A histidine in a short helical stretch, with two tryptophans nearby in the sequence, marks the site considered here on a GNAT acetyltransferase domain-containing protein from Actinomycetes. The binder is an antibody Fv. All structures and binding effects described here are computed, not measured.

Target sequence: MTYRFVDTVPTVEEHGALAISVGWHGDFHWESVPASLAGSLCGVVAYDGEEQPVAMGRVVGDGAFYFYLQDVAVHPDHQRQGLGSQVIRRLRDQIEAMAGADCFVGLFATPDGQTLYAREGFVAENTVGMWQVLRPGKE

Starting design: VH: QVELVQSGAEVKKPGESLKISCKGSGYNFDGSPIGWVRQAPGKGLEWMGIIYIKFSITRYSPSFQGQVTISADKSISTAYLQWSSLKASDTAMYYCATEGEGSYGFAYWGQGTLVTVSS VL: DIALTQPASVSGSPGQSITISCTGTSSFTIKYKKVSWYQQHPGKAPKLMIYDVSSRASGVSNRFSGSKSGNTASLTISGLQAEDEADYYCSSFSKKEKVYVFGGGTKLTVL

This is the structural model for those sequences.
């Protein structure tokens, strides 16, 4: 299969379709997705031969020191074709162009995604990732 | 306030068609999916399927694939569940439900539509 | 089999604490999955009590709490009251299979 990569942030429709395809629909506040995508520093979308979006990824951060990969997804029917690696490499190339100096690139991997990121040079070093969910207006 | 209002109870014979409705209000209708849940008399809850309305994507439980059709009409904020040919085993309460924002929990439920199929 | 297993019934006396378990089958582990809990009184629609394993839905008493250890989620009701008598269902979503699964339900009796 021949794939076409475009270095662009996914549209709301592309993001939604890919998120649903990998089972992530409940992970997003959908009314906030347009603002979230607009806040991206850069992105990647891959298309199949019928111009359907089949992989995506994006970067959030400050554009200088701190960058985070987000929403890296490959449609289940198109997995094991190297798309995940290509998305990550294109995001890294775009980060390198922006940063202009040494910088931090981070992410939170799903259990299923750990091997992909390790192959692409990400390490789980002796630093503890910490997170919480804030729910404004709820207790 | 988020509200899901379902169409009224139905009494049908085997082989008849049926389309029941679920009208949403008090939120952005296409911003959350609508799921359908069956509860046969005296039985537990069974997920039938879901429609991601904004994207016109439908998923069915394997048990219900090909047995029902889930659809929606955004212009009137209404989701539908329909059968082309009812069976006696379709006798059940049918609920529509929508997720809370950013969760996989069905935070809001319709009142239910009782469907009775008997000769 | 993609299923969530619950005890058929549990009972307790007013003021006691009780726990209802929800365990994934071998083909449907819930270790890394979100779990929701629903309460259903007779003739009523289900009501979401807990989502994301341990988050209480709006308006739900702090007597209800959720937790998970490995492949088993638990709903705990402290200070048991007569109105807690109902059916309780756990539920989870499989991102791989893209399906929701409900447990078989647990009838709580308050003696």
């Amino acid at each position: 299969m021949t794939y076409r990569f475009v270095d662009t942030v996914p549209t709301v429709e592309e993001h939604g379709a890919l998120a649903i395809s990998v089972g992530w629909h409940g992970d997003f506040h959908w009314e906030s997705v347009p603002a979230s995508l607009a806040g991206s520093l850069c992105g990647v979308v891959a298309y199949d031969g019928e111009e359907q979006p089949v992989a995506m990824g994006r970067v959030v951060g400050d554009g200088a020191f701190y960058f985070y990969l987000q929403d890296v997804a490959v449609h289940p029917d198109h997995q094991r074709q190297g798309l995940g690696s290509q998305v990550i490499r294109r995001l890294r190339d775009q980060i390198e162009a922006m940063a202009g100096a040494d910088c931090f690139v981070g992410l939170f991997a799903t259990p299923d995604g750990q091997t992909l990121y390790a192959r692409e040079g990400f390490v789980a070093e002796n630093t503890v990732g910490m997170w919480q969910v804030l729910r404004p207006g709820k207790e | 306030q988020v509200e899901l209002v379902q169409s009224g109870a139905e009494v049908k014979k085997p082989g008849e068609s049926l389309k029941i409705s679920c009208k949403g209000s008090g939120y952005n209708f296409d911003g959350s999916p609508i799921g359908w849940v069956r509860q046969a008399p005296g039985k537990g809850l069974e997920w039938m399927g879901i429609i991601y309305i904004k994207f016109s994507i439908t998923r069915y439980s394997p048990s219900f694939q090909g047995q029902v059709t889930i659809s929606a009409d955004k212009s009137i904020s209404t989701a539908y569940l329909q059968w082309s040919s009812l069976k006696a085993s379709d006798t059940a309460m049918y609920y529509c439900a929508t997720e809370g924002e950013g969760s996989y929990g069905f935070a809001y439920w319709g009142q239910g539509t009782l469907v009775t199929v008997s000769s | 089999d993609i299923a969530l297993t619950q005890p058929a019934s549990v009972s307790g006396s007013p003021g006691q604490s009780i726990t209802i378990s929800c365990t994934g089958t071998s083909s449907f582990t819930i270790k890394y999955k979100k779990v929701s809990w629903y309460q259903q009184h007779p003739g009523k629609a289900p009501k979401l009590m807990i989502y994301d394993v341990s988050s209480r839905a709006s308006g739900v008493s702090n007597r209800f709490s959720g937790s998970k250890s490995g492949n088993t989620a638990s709903l705990t009701i402290s200070g048991l009251q007569a109105e807690d008598e109902a059916d309780y269902y756990c539920s989870s979503f499989s991102k791989k299979e893209k399906v929701y699964v409900f447990g078989g339900g647990t009838k709580l009796t308050v003696l």

Numbering runs sequentially along each chain, not by an antibody scheme. Each round is compared with the reference, the best design so far. At first this is the starting design, which cannot be placed reliably on the target.

## Round 1: heavy-chain S103R

What happens when heavy-chain S103R puts a long, positive side chain into CDR-H3? The predicted effect is negative, and serine stays. Neither version has a dependable pose, so contacts cannot say why.

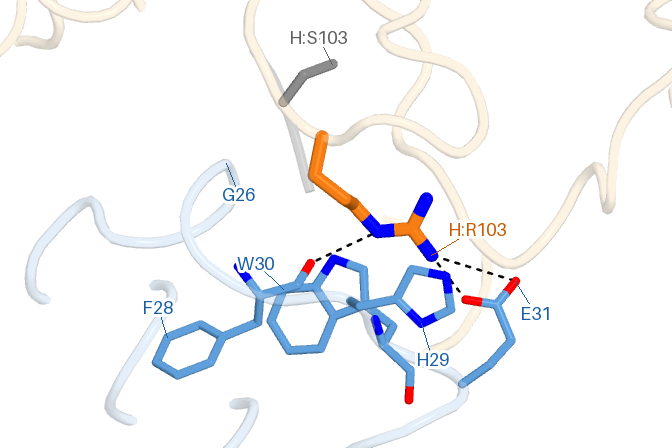
Heavy-chain S103R with target G26, F28, H29, W30 and E31, the old side chain in gray, the new one in orange and target residues in blue. Each close-up shows one of several predicted models, with close polar atoms joined by dashes; the text counts only contacts that most of the models share.

## Round 2: light-chain K95H

Does CDR-L3 gain from light-chain K95H, which trades a flexible cation for a mostly neutral ring? This mutation is predicted to weaken binding and is dropped. The placement remains too uncertain to interpret.

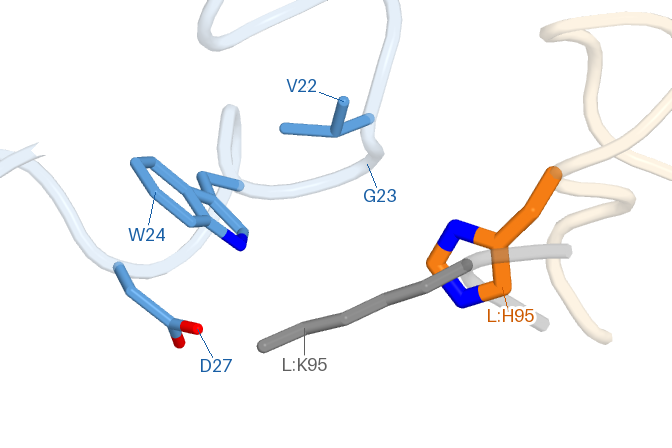
Light-chain K95H with target V22, G23, W24 and D27.

## Round 3: heavy-chain K54Q

How does heavy-chain K54Q fare, removing a charge from CDR-H2 while keeping it polar? The modelled interface deteriorates, with no trustworthy contacts to explain it. Lysine is retained.

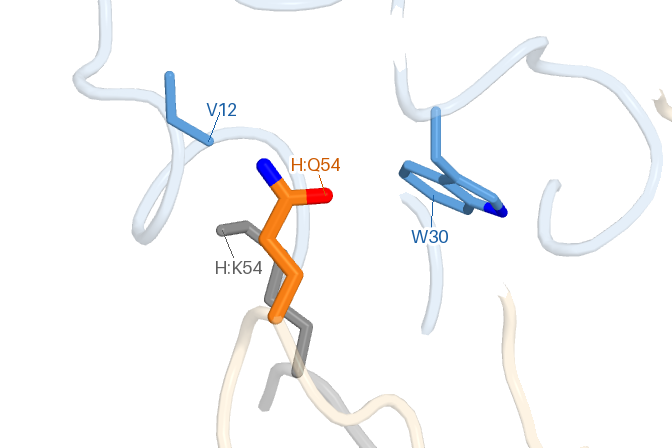
Heavy-chain K54Q with target V12 and W30.

## Round 4: light-chain F93S

What if light-chain F93S exchanges an aromatic ring in CDR-L3 for a small hydroxyl group? Weaker binding is predicted, so phenylalanine remains. Neither design settles into a clear position on the target.

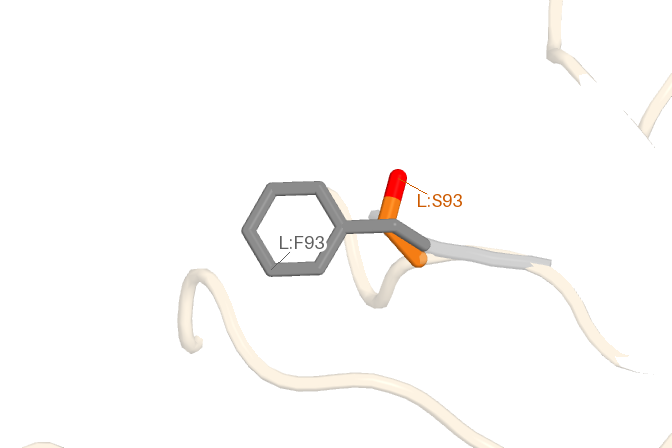
Light-chain F93S, with the old binder laid onto the new pose and no target residue near enough to draw.

## Round 5: heavy-chain E101P

Would CDR-H3 benefit from heavy-chain E101P, which removes an acid and constrains the backbone? The predicted effect is negative, and the mutation is set aside. Without a reliable pose, the cause stays open.

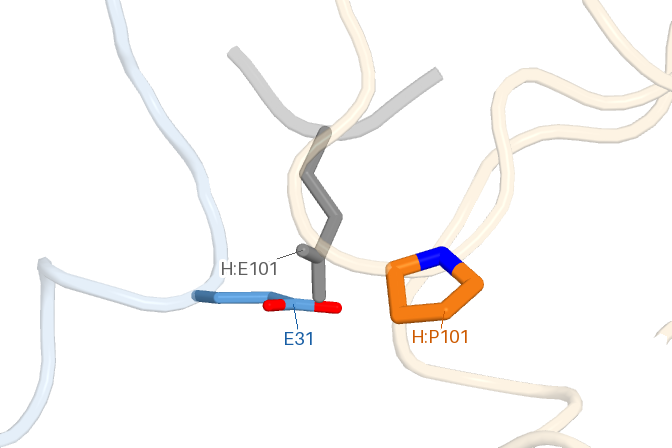
Heavy-chain E101P with target E31, the old binder laid onto the new pose.

## Round 6: light-chain K95M

What comes of light-chain K95M, which keeps a long side chain but removes its charge? It is predicted to weaken binding, so lysine stays. As histidine also fell short here, the charge may matter, though neither variant has a pose firm enough to show this.

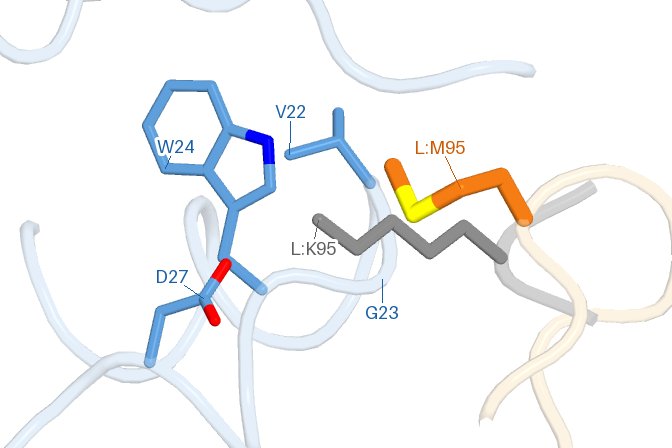
Light-chain K95M with target V22, G23, W24 and D27.

## Round 7: light-chain F93E

Does an acid suit CDR-L3, as in light-chain F93E? The modelled interface deteriorates, again without interpretable contacts. The starting design is still the reference.

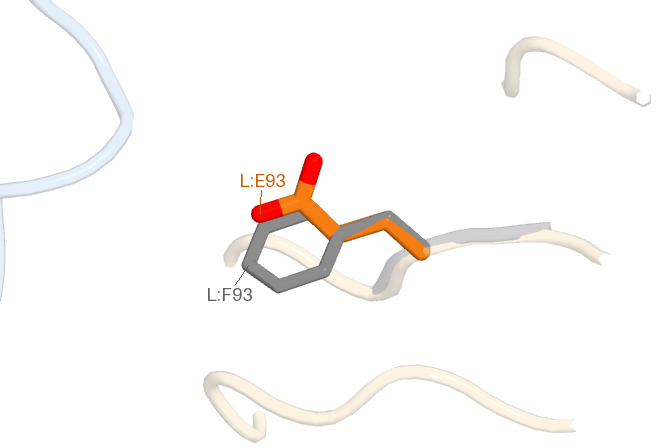
Light-chain F93E, with the old binder laid onto the new pose and no target residue within drawing distance.

## Round 8: heavy-chain G31W

What happens when heavy-chain G31W swaps the smallest residue for the largest in CDR-H1? The predicted effect is strongly positive, and this variant becomes the reference.

The glycine version had no clear placement, whereas the tryptophan rests against target V12, W30, E31 and P34. Valine, tryptophan and proline offer nonpolar surfaces that a broad indole ring can cover and glycine cannot. The ring plausibly anchors the antibody.

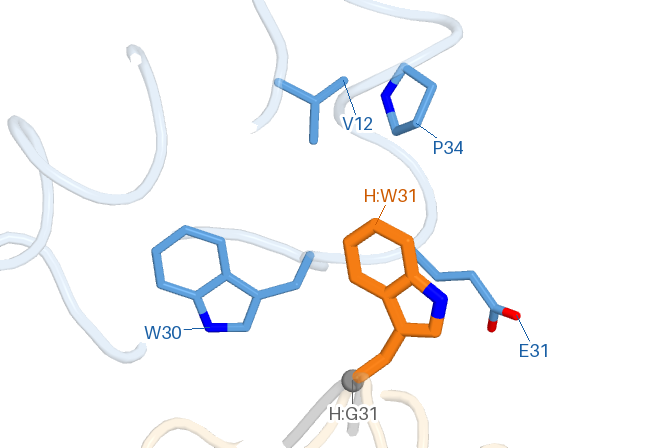
Heavy-chain G31W with target V12, W30, E31 and P34.

## Round 9: light-chain F93Q

How does a neutral amide do in light-chain F93Q? It is predicted to weaken binding greatly and is discarded.

In the reference, the phenylalanine lies against target G23 and H25; with glutamine, the whole pose becomes uncertain. Serine and glutamate also did worse here, suggesting that the target's glycine backbone and histidine ring favor a flat, nonpolar partner.

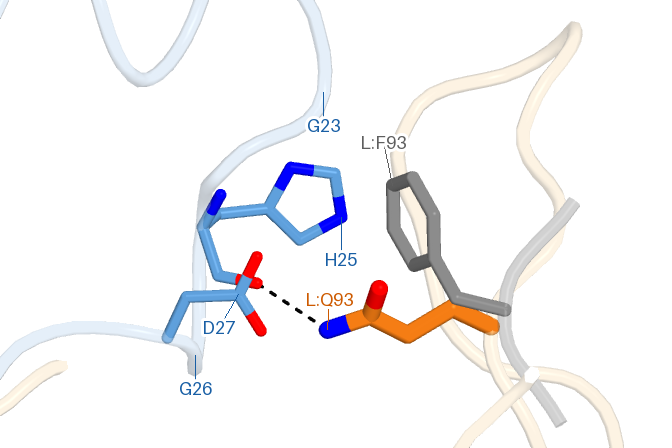
Light-chain F93Q with target G23, H25, G26 and D27.

## Round 10: heavy-chain S103M/light-chain F93H

What does heavy-chain S103M/light-chain F93H do, lengthening one side chain and making a ring polar? The modelled interface deteriorates sharply, and neither mutation is kept.

Beforehand, the serine touches target G26 and the phenylalanine meets target G23 and H25. Afterward, the antibody has no reliable placement. Methionine may crowd its spot, or histidine may be too polar, but the pair does not separate these possibilities.

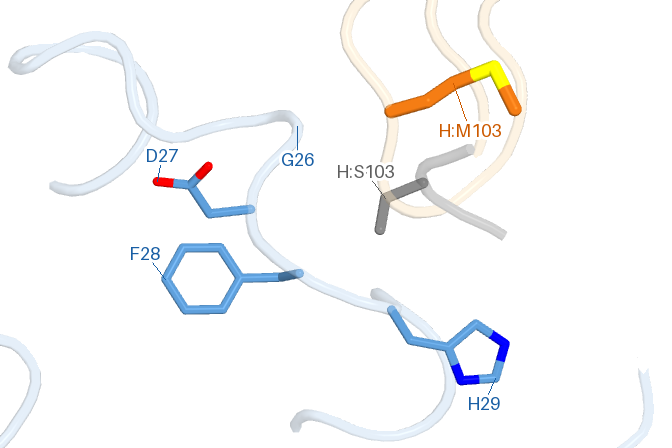
Heavy-chain S103M with target G26, D27, F28 and H29.

## Round 11: heavy-chain E101Q

Does it matter if heavy-chain E101Q turns a CDR-H3 acid into its amide? The mutation is predicted to strengthen binding and joins the reference.

Glutamate made a backbone hydrogen bond to target H29 but held its negative charge near target E31. Glutamine nestles against both residues and hydrogen-bonds to the target's E31 side chain and W30 and E31 backbone. Elsewhere, heavy-chain E99 now touches and hydrogen-bonds to target H25, and heavy-chain S103 gains a backbone-to-backbone hydrogen bond with target G26, while heavy-chain Y104 loses contact with target K138.

The amide probably helps by replacing repulsion with hydrogen bonding. Proline also removed the charge yet fared worse, albeit in the starting design, so neutrality alone may not suffice.

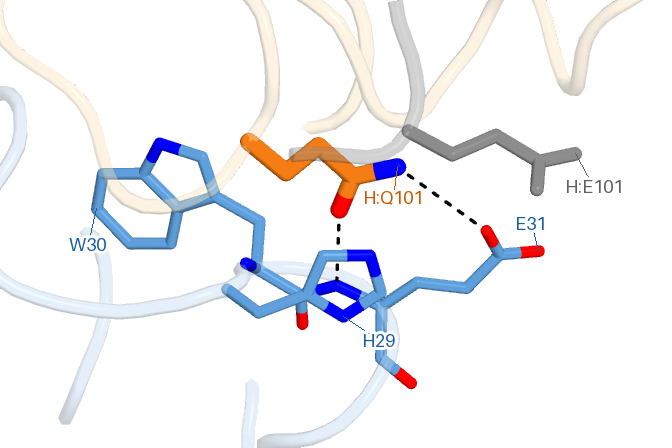
Heavy-chain E101Q with target H29, W30 and E31, the old binder laid onto the new pose.

## Round 12: light-chain S55M

What if light-chain S55M brings a longer, nonpolar side chain to CDR-L2? The predicted effect is about neutral, and the reference keeps serine.

The serine's hydrogen bond to target R135 gives way to methionine lying against that arginine. Heavy-chain S103 loses its backbone bond with target G26, and heavy-chain Y104 its contact with target H25. The new packing may roughly offset these losses.

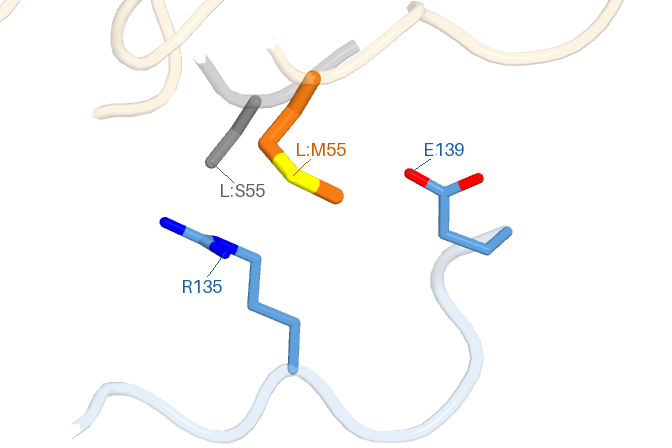
Light-chain S55M with target R135 and E139.

## Round 13: heavy-chain F55I

How does CDR-H2 respond when heavy-chain F55I exchanges one hydrophobic residue for another? Predicted binding weakens greatly, so phenylalanine stays.

Its ring spans target V12, E13, G16, I20 and W30, while the isoleucine variant cannot be positioned with confidence. Target G16 has no side chain and probably leaves a hollow on the helix that a flat ring fills better than a shorter, branched group.

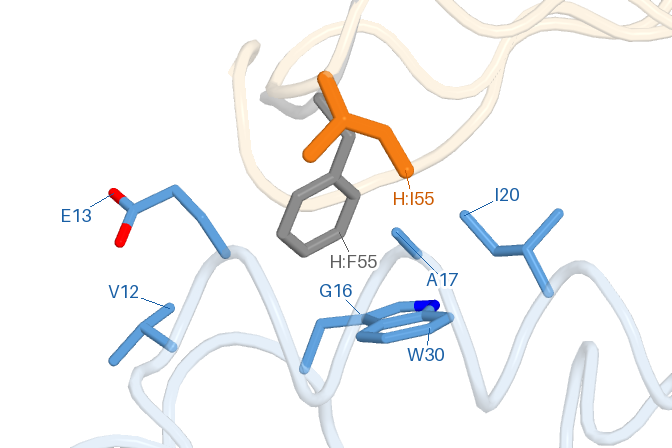
Heavy-chain F55I with target V12, E13, G16, A17, I20 and W30, the variant laid onto the earlier design's pose.

## Round 14: heavy-chain Y52F

What follows when heavy-chain Y52F removes a hydroxyl from CDR-H2? The modelled interface improves, and the mutation is carried forward.

Both rings contact target I20 and H25, but the tyrosine's hydrogen bond to that histidine disappears. Heavy-chain E99 also stops packing against the histidine, while keeping its hydrogen bond. Lost contacts do not explain a gain, though burying the hydroxyl may have cost more than its bond repaid.

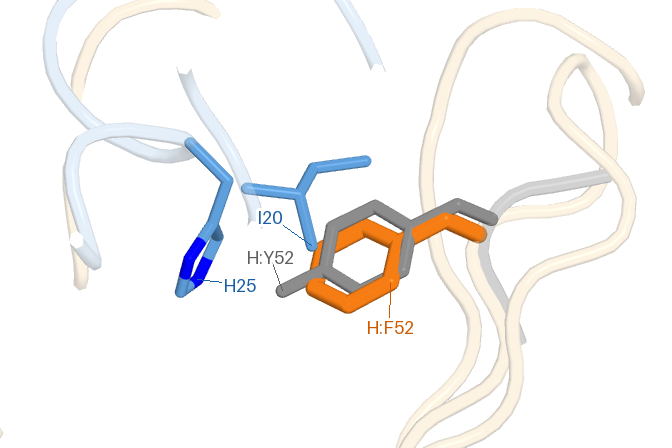
Heavy-chain Y52F with target I20 and H25.

## Round 15: heavy-chain R59N/light-chain Y51Q

What results from heavy-chain R59N/light-chain Y51Q, which places amides in CDR-H2 and the light-chain framework? Together they are predicted to strengthen binding, and both enter the reference.

The arginine hydrogen-bonded to the backbone of target I20, a residue that asparagine only grazes. The tyrosine lay against and hydrogen-bonded to target R135, whereas glutamine finds no lasting target partner. Light-chain K98 also loses contact with target V22. These losses leave the improvement unexplained, and neither mutation can be credited alone.

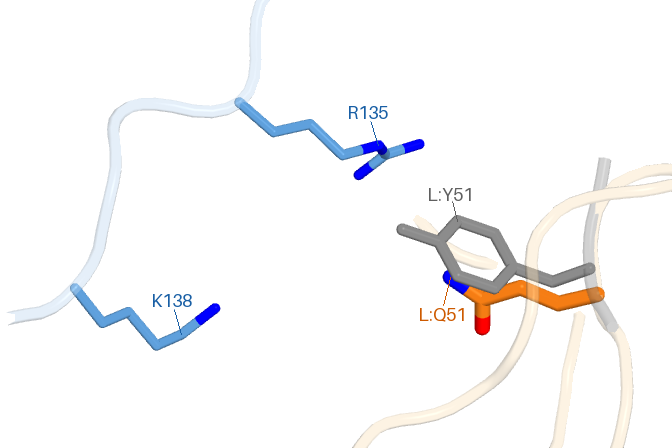
Light-chain Y51Q with target R135 and K138.

## The resulting design

The best design overall carries heavy-chain G31W/Y52F/R59N/E101Q and light-chain Y51Q. It has a confidently modelled interface and is predicted to bind far better than the start.

Its sequence: VH: QVELVQSGAEVKKPGESLKISCKGSGYNFDWSPIGWVRQAPGKGLEWMGIIFIKFSITNYSPSFQGQVTISADKSISTAYLQWSSLKASDTAMYYCATEGQGSYGFAYWGQGTLVTVSS VL: DIALTQPASVSGSPGQSITISCTGTSSFTIKYKKVSWYQQHPGKAPKLMIQDVSSRASGVSNRFSGSKSGNTASLTISGLQAEDEADYYCSSFSKKEKVYVFGGGTKLTVL

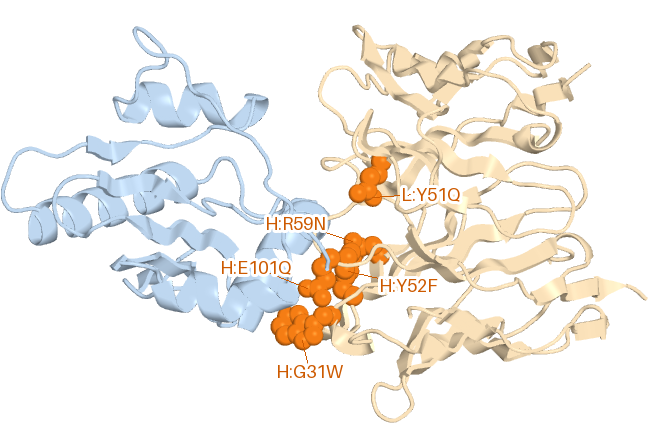
The whole final complex, with the target in pale blue, the binder in pale orange and side chains that differ from the start as orange spheres.

## What this target wants from a binder

The predictions favor aromatic rings on the target's nonpolar helical surface: heavy-chain W31 against target V12, W30 and P34, and heavy-chain F55 over target G16 and I20. Around target H25, they favor phenylalanine at heavy-chain 52 and light-chain 93, with heavy-chain E99 and light-chain Y100 supplying hydrogen bonds.

Beside target E31, the preferred partner is a neutral amide at heavy-chain 101. The small heavy-chain residues G102 and S103 pair backbones with target F28 and G26, and heavy-chain Y104 lies along target W24 to D27. Modelled salt bridges join light-chain K95 to target D27 and light-chain D52 to target R135. The roles of positions never mutated rest on the model's contacts alone.

The predictions argue against an acid or proline at heavy-chain 101, polar replacements at light-chain 93, isoleucine at heavy-chain 55 and, more tentatively, arginine at heavy-chain 103 or replacing the lysines at heavy-chain 54 and light-chain 95. They do not favor keeping every hydrogen bond: well-fitted rings and compatible charges appear to matter more.